Designing a minibinder against a FAS1-like dehydratase domain

The target is a FAS1-like dehydratase domain-containing protein from Pseudomonadota. Its site combines a largely hydrophobic helical surface, neighbouring loops and the edge of a strand. The 69-residue binder meets it with three helices and a short strand.

Target sequence: MIDKTLIGKVIADFRTTAAASQLRFFAKATGETNPVYTDEAAARDAGHPGLPLPPTFLFSLELVQPPSAWRDELGIKVERILHGEQSFDYHRMAYAGDTLHLQTRITDIYEKKGGALDFVVRETRVTNQDGEHVADLRSVLVQRNG

Starting binder: DDDDDDDEEEELYEAWKKFMKPLNKKYKKLLKKGMNHFKLSSKFSSLLNDFLKKIGDPDLFDLFQGFFD

The predicted pose of the binder on its target:
Amino acid sequence: MIDKTLIGKVIADFRTTAAASQLRFFAKATGETNPVYTDEAAARDAGHPGLPLPPTFLFSLELVQPPSAWRDELGIKVERILHGEQSFDYHRMAYAGDTLHLQTRITDIYEKKGGALDFVVRETRVTNQDGEHVADLRSVLVQRNG
Amino acid sequence: DDDDDDDEEEELYEAWKKFMKPLNKKYKKLLKKGMNHFKLSSKFSSLLNDFLKKIGDPDLFDLFQGFFD
């Protein structure tokens, strides 16, 4: 049973500036052929102030965060945990050159199967340099308690 | 011997691409429909879990971070 008093705990908090070079790499790696995502002139012709960030890029920014000790504080065993669900909510486009703030918080802890499965919900709120809400990235981790 | 690092890096890059390509394709499809929320299927969670196991190794995690430098 994971300690439910940890609901609301901030477990990651960082800022990063999205670089055009990172976006071009990402487009190549994901097989993106639409020049809106790689060519600033094409992006501006489409009505964007710069290269737009696909939501999948925001997820990659979350994945490159250094590991934190929060799993150990919760008594979570890495070998017993699986990623169970992932979802995205988008509110506002972000662009190359934006400074993004990613803050991850535990938003729920619950169990199922009589305590055989523990669930930890993490939610990352993404805001831009103006404090505007860009996206929410939500993941559910599942721990088997044997 | 200098090929060992290249092989490991290429395996990590391919593992990352394996889940990111279909994810990006789904995102673009939903965005074109005007949807601002999407939830990934259990198949994507399986691919993501395979990738997360790889970057549980600190050396592979450092290589992954390097893709974005």

Every structure and every verdict on binding here comes from computation, not experiment. Each trial is compared with the baseline, the best design so far. Mutated residues are always the binder's, and the partners they touch are the target's.

Trial 1. Problem: Say we engineer Gln65Phe into the binder, where Gln65 of helix 3 rests on target Val64 and hydrogen-bonds to its backbone. Gain, loss, or no real change in predicted binding? Solution: A large loss, with no reliable bound arrangement. A phenyl ring cannot donate that hydrogen bond, and its bulk may also interfere.

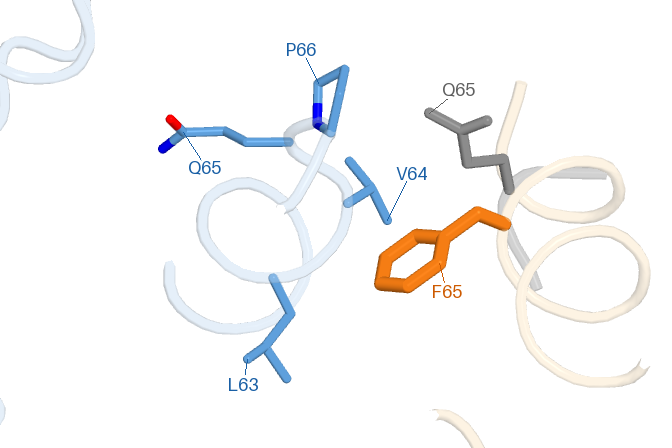
Gln65Phe beside target Leu63, Val64, Gln65 and Pro66, with the old side chain gray, the new one orange and target residues blue. These views use one predicted model apiece and draw its polar contacts as dashes; some don't hold up in repeat predictions, and the text doesn't count them.

Trial 2. Problem: Tyr27 lies against target Pro54, Pro55 and Thr56, Lys28 forms a salt bridge with Glu32, and Phe64 touches Leu63 and Val64. Will Tyr27Phe, Lys28Val and Phe64Gly let the binder engage more strongly? Solution: No, less strongly, by prediction. Phe27 trades Pro54 for Phe88, Val28 meets Tyr37, and Gly64 keeps no lasting contact. Losing the salt bridge and helix 3 packing could both contribute.

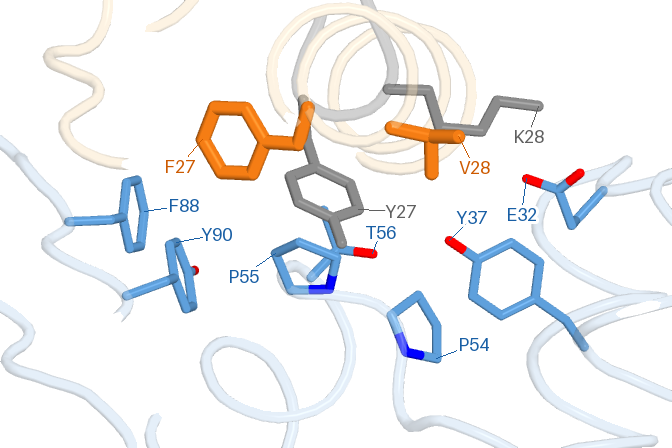
Tyr27Phe and Lys28Val near target Glu32, Tyr37, Pro54, Pro55, Thr56 and Phe88.

Trial 3. Problem: His37, on the binder's strand, hydrogen-bonds to target Asp89 and the Phe88 backbone. Choose one label for His37Ser: beneficial, detrimental, or neutral. Solution: Neutral for predicted binding, so the baseline stays. Serine loses the Phe88 bond but keeps the Asp89 bond, suggesting that a small polar group suffices.

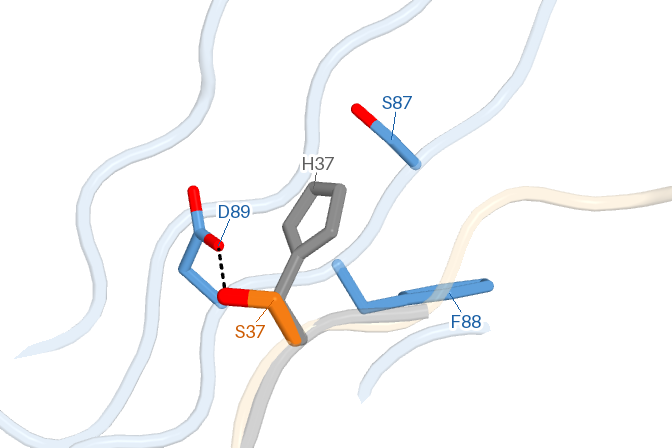
His37Ser beside target Ser87, Phe88 and Asp89.

Trial 4. Problem: Lys39 pairs its charge with target Glu85, while Phe68 nestles among Phe25, Phe57, Ser60 and Val64. Would Lys39Tyr with Phe68Gln help or hurt? Solution: Hurt, and badly, in the prediction. No trustworthy complex emerges. Removing the charge or putting an amide into a hydrophobic patch could be responsible.

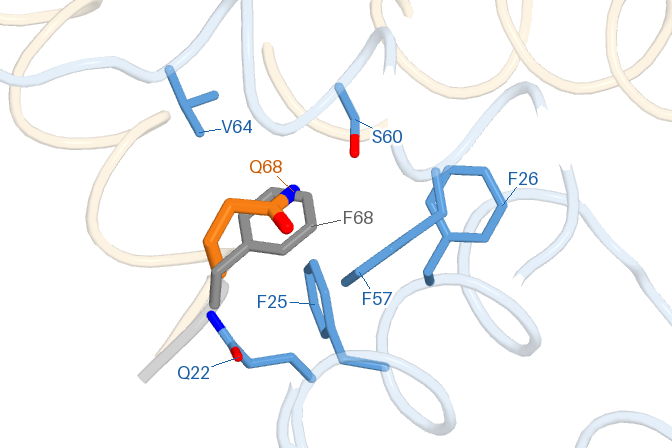
Phe68Gln among target Gln22, Phe25, Phe26, Phe57, Ser60 and Val64.

Trial 5. Problem: Return to binder Gln65 and its bond to the target Val64 backbone. Is Gln65Asp bad news for binding? Solution: Yes, predicted binding suffers. Aspartate only grazes Val64. It is shorter and, like phenylalanine, has no side-chain donor, so both results suggest that glutamine's hydrogen bond matters.

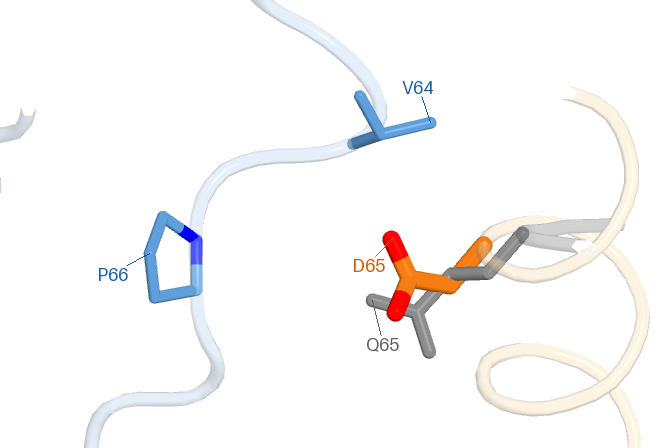
Gln65Asp beside target Val64 and Pro66.

Trial 6. Problem: Say we introduce Tyr13Phe and Met20Arg into helix 1, where Tyr13 touches target Phe25 and Ala29, and Met20 touches Phe26 and Thr56. Gain, loss, or no real change? Solution: A predicted loss. Both keep their partners, Phe13 adds target Lys28, and Arg20 bonds to the Thr56 backbone. Burying a charge beside Phe26 may cost more than that bond repays, though the missing tyrosine hydroxyl could also matter.

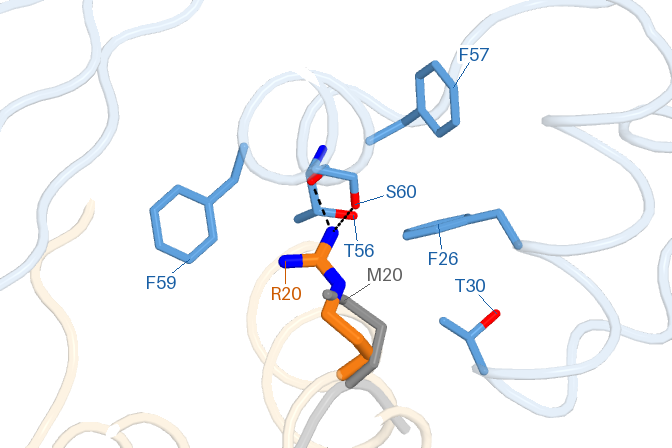
Met20Arg among target Phe26, Thr30, Thr56, Phe57, Phe59 and Ser60.

Trial 7. Problem: Leu31 has no stable partner, Asn36 hydrogen-bonds to the target Tyr90 backbone, and Phe38 pairs backbones with Phe88 while leaning on Phe88 and Tyr90. Will Leu31Val, Asn36Gln and Phe38Arg strengthen engagement? Solution: No, it is predicted to weaken. Val31 reaches Pro55 and Tyr90, but Gln36 loses its bonds and Arg38 keeps only the backbone pairing. The strand's grip probably loosens.

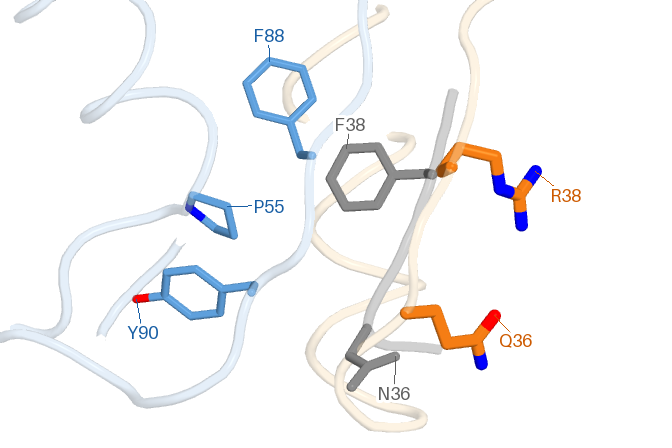
Phe38Arg and Asn36Gln near target Pro55, Phe88 and Tyr90.

Trial 8. Problem: Tyr27 sits on target Pro54 through Thr56, Phe61 on Val64 through Pro67, and Phe64 on Leu63 and Val64. Label Tyr27Trp, Phe61Trp and Phe64Leu together: beneficial, detrimental, or neutral. Solution: Detrimental, as modelled. Trp27 gives up Pro54 for Phe88 and Tyr90, and Trp61 adds Leu63, which Leu64 loses. Binder Gln65 also stops packing against target Val64, so the wider reach may come with a poorer fit for helix 3.

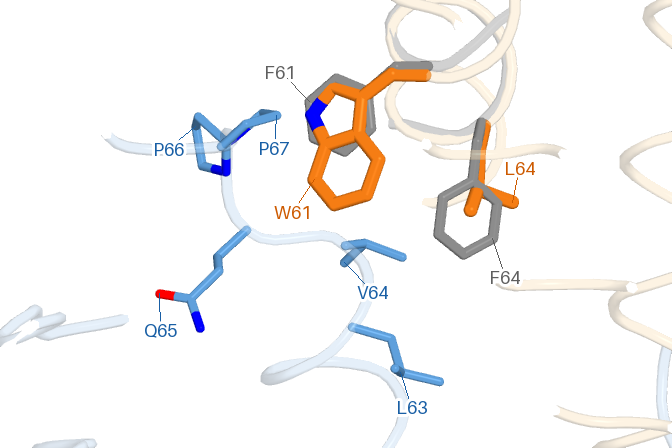
Phe61Trp and Phe64Leu along target Leu63 through Pro67.

Trial 9. Problem: Phe61 covers target Val64 through Pro67, and Phe67 meets Phe25. Would Phe61Leu with Phe67Asn help or hurt? Solution: The pair is predicted to hurt. Leu61 loses target Gln65, and Asn67 finds no lasting partner. These nonpolar surfaces seem to prefer broad rings, though neither mutation is isolated.

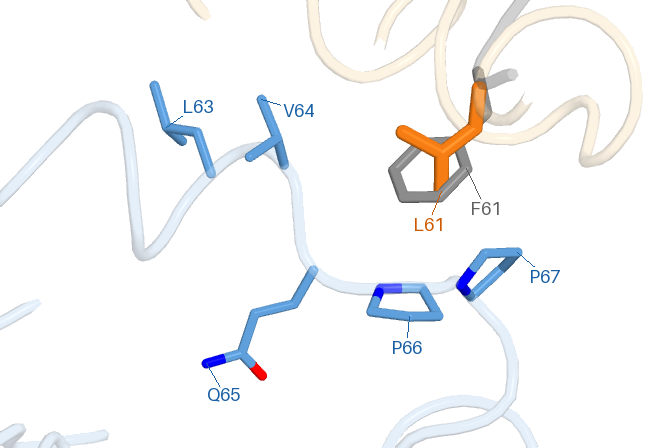
Phe61Leu along target Leu63 through Pro67.

Trial 10. Problem: Met20 contacts target Phe26 and Thr56, His37 bonds to Asp89, and Leu48 of helix 2 lies on Phe59 and His83. Are Met20Leu, His37Leu and Leu48Asn bad news? Solution: Yes, predicted binding suffers greatly, and no convincing complex forms. Leu37 cannot bond to Asp89 as histidine and serine do, and Asn48 brings polarity to a hydrophobic spot, but the blame cannot be divided.

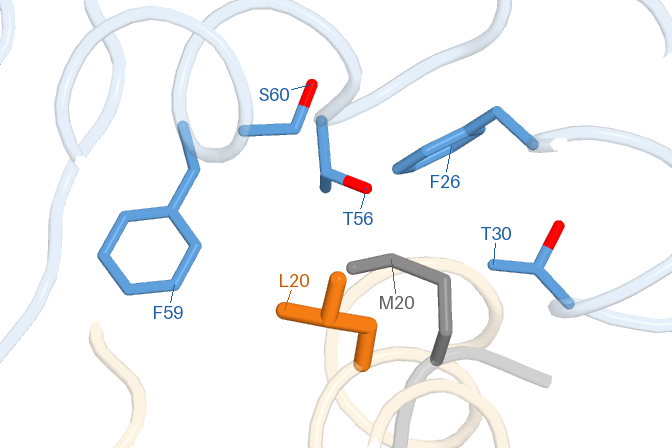
Met20Leu near target Phe26, Thr30, Thr56, Phe59 and Ser60.

Trial 11. Problem: Say we build Leu48Ile and Leu52Pro into helix 2, where both leucines touch target His83 and Leu48 also touches Phe59. Gain, loss, or no real change? Solution: A large predicted loss, leaving the binder's placement uncertain. Proline lacks the backbone hydrogen a helix needs and may distort it, while isoleucine's branching could add strain.

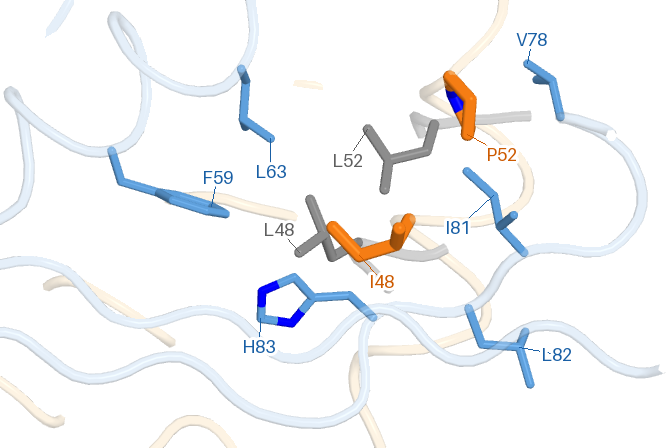
Leu48Ile and Leu52Pro near target Phe59, Leu63, Leu82 and His83.

Trial 12. Problem: Trp16 of helix 1 rests against target Phe25, Phe26 and Ala29. Will Trp16Phe let the binder engage more strongly? Solution: Yes, more strongly by prediction, and this becomes the baseline. Phenylalanine keeps the same partners, so the contacts do not explain the gain. Perhaps the smaller ring fits more comfortably.

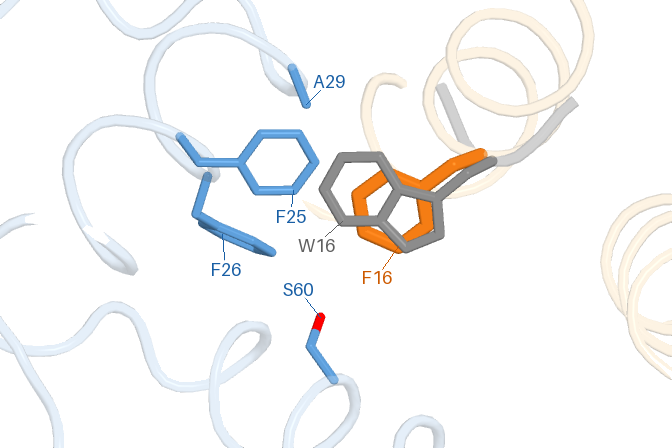
Trp16Phe beside target Phe25, Phe26, Ala29 and Ser60.

Trial 13. Problem: In this baseline, Met20 touches target Phe26 and Thr30, and Tyr27 touches Pro55 and Thr56. Choose a label for Met20Phe with Tyr27Met: beneficial, detrimental, or neutral. Solution: Beneficial to predicted binding, and both carry forward. Phe20 spans Phe26, Thr56, Phe59 and Ser60, while Met27 adds Phe88 and Tyr90. The ring plausibly fills an aromatic hollow while flexible methionine adapts to its neighbours, but the credit belongs to the pair.

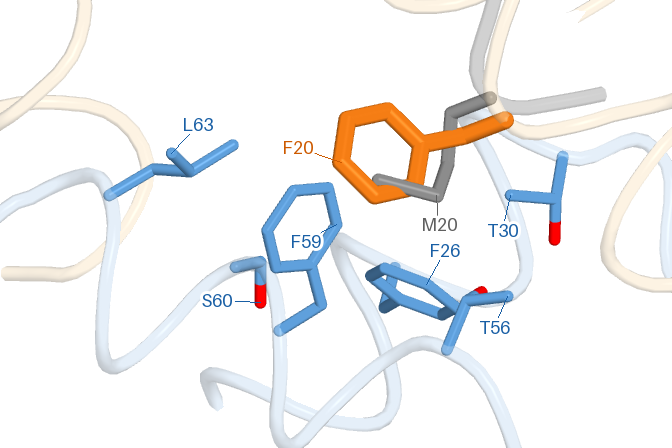
Met20Phe among target Phe26, Thr30, Thr56, Phe59, Ser60 and Leu63.

Trial 14. Problem: Asn24 hydrogen-bonds to target Thr56, Leu40 pairs backbones with Gln86 and touches Phe88, and Ser45 merely brushes Gly84. Would Asn24Glu, Leu40Ala and Ser45Leu help or hurt? Solution: They are predicted to help, and all join the baseline. Glu24 keeps the Thr56 bonds and reaches Thr30, Pro54 and Pro55. Ala40 loses Phe88 but keeps the backbone pairing, and Leu45 covers Gly84 through Gln86. Together they probably add packing while preserving hydrogen bonds.

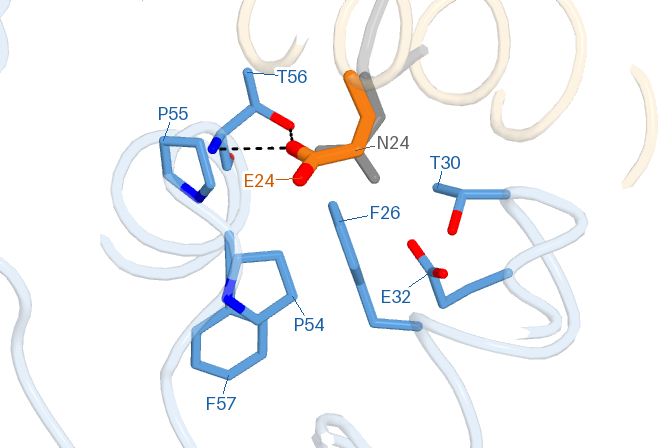
Asn24Glu near target Thr30, Glu32, Pro54, Pro55 and Thr56.

Trial 15. Problem: Asn36 bonds to the target Tyr90 backbone, Lys39 forms a salt bridge with Glu85, and Leu48 contacts Phe59, His83 and Gln86. Are Asn36Arg, Lys39Gln and Leu48Tyr bad news? Solution: Yes, predicted binding falls. Arg36 keeps the backbone pairing but not the additional bond, Gln39 loses the salt bridge, and Tyr48 exchanges Phe59 for Leu63. Any of these could contribute.

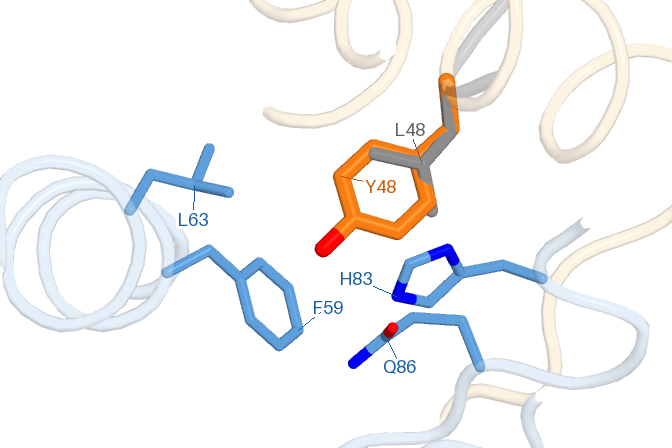
Leu48Tyr near target Phe59, Leu63, His83 and Gln86.

Trial 16. Problem: Say we make Lys21Arg and Lys28Leu, where Lys21 touches target Thr30, and Lys28 pairs with Glu32 while lying on Tyr37 and Pro55. Gain, loss, or no real change? Solution: A predicted loss. Arg21 adds a bond to the Ala29 backbone, but Leu28 retains only Pro55. As with valine at this position, the missing salt bridge is a likely cost, though neither is tested alone.

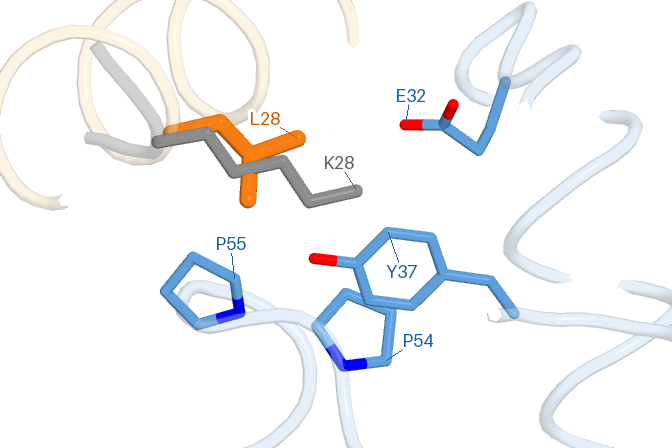
Lys28Leu near target Glu32, Tyr37, Pro54 and Pro55.

The best design comes from trial 14 and carries Trp16Phe, Met20Phe, Asn24Glu, Tyr27Met, Leu40Ala and Ser45Leu. It is predicted to bind far better than the start, with a confidently modelled interface.

Final binder: DDDDDDDEEEELYEAFKKFFKPLEKKMKKLLKKGMNHFKASSKFLSLLNDFLKKIGDPDLFDLFQGFFD

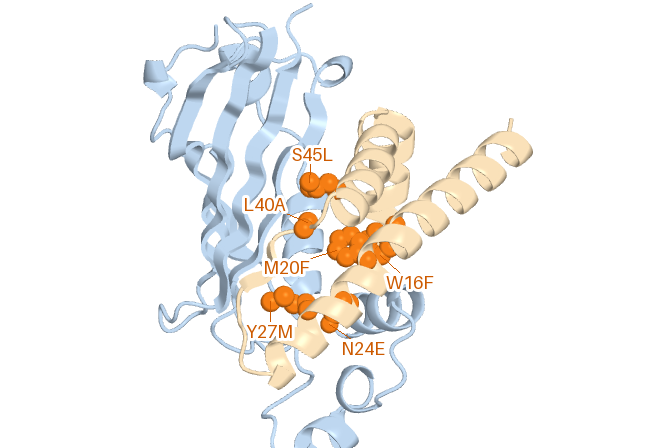
The final complex, with the target pale blue, the binder pale orange and side chains that differ from the start as orange spheres.

So what does this target want? On binder helix 1, the predictions favor phenylalanine at 16 and 20 against the hydrophobic surface around target Phe26, glutamate at 24 bonding to Thr56, and methionine at 27 over Pro55 and Tyr90. Along the binder's strand, they favor backbone pairing from positions 36, 38 and 40, a polar group at 37 for target Asp89, and a ring at 38 against Phe88. Binder lysines 28 and 39 complement target Glu32 and Glu85. Helix 2 is favored with leucines at 45, 48 and 52, and helix 3 with phenylalanines at 61, 64, 67 and 68 and glutamine at 65 bonding to the target Val64 backbone.

The predictions disfavor losing that glutamine or the salt bridges, putting polar groups into hydrophobic patches, placing proline in helix 2, and assuming that a bigger ring is better. Only the preferences at 16, 37 and 65 rest on single mutations, and the others are inferred from combinations.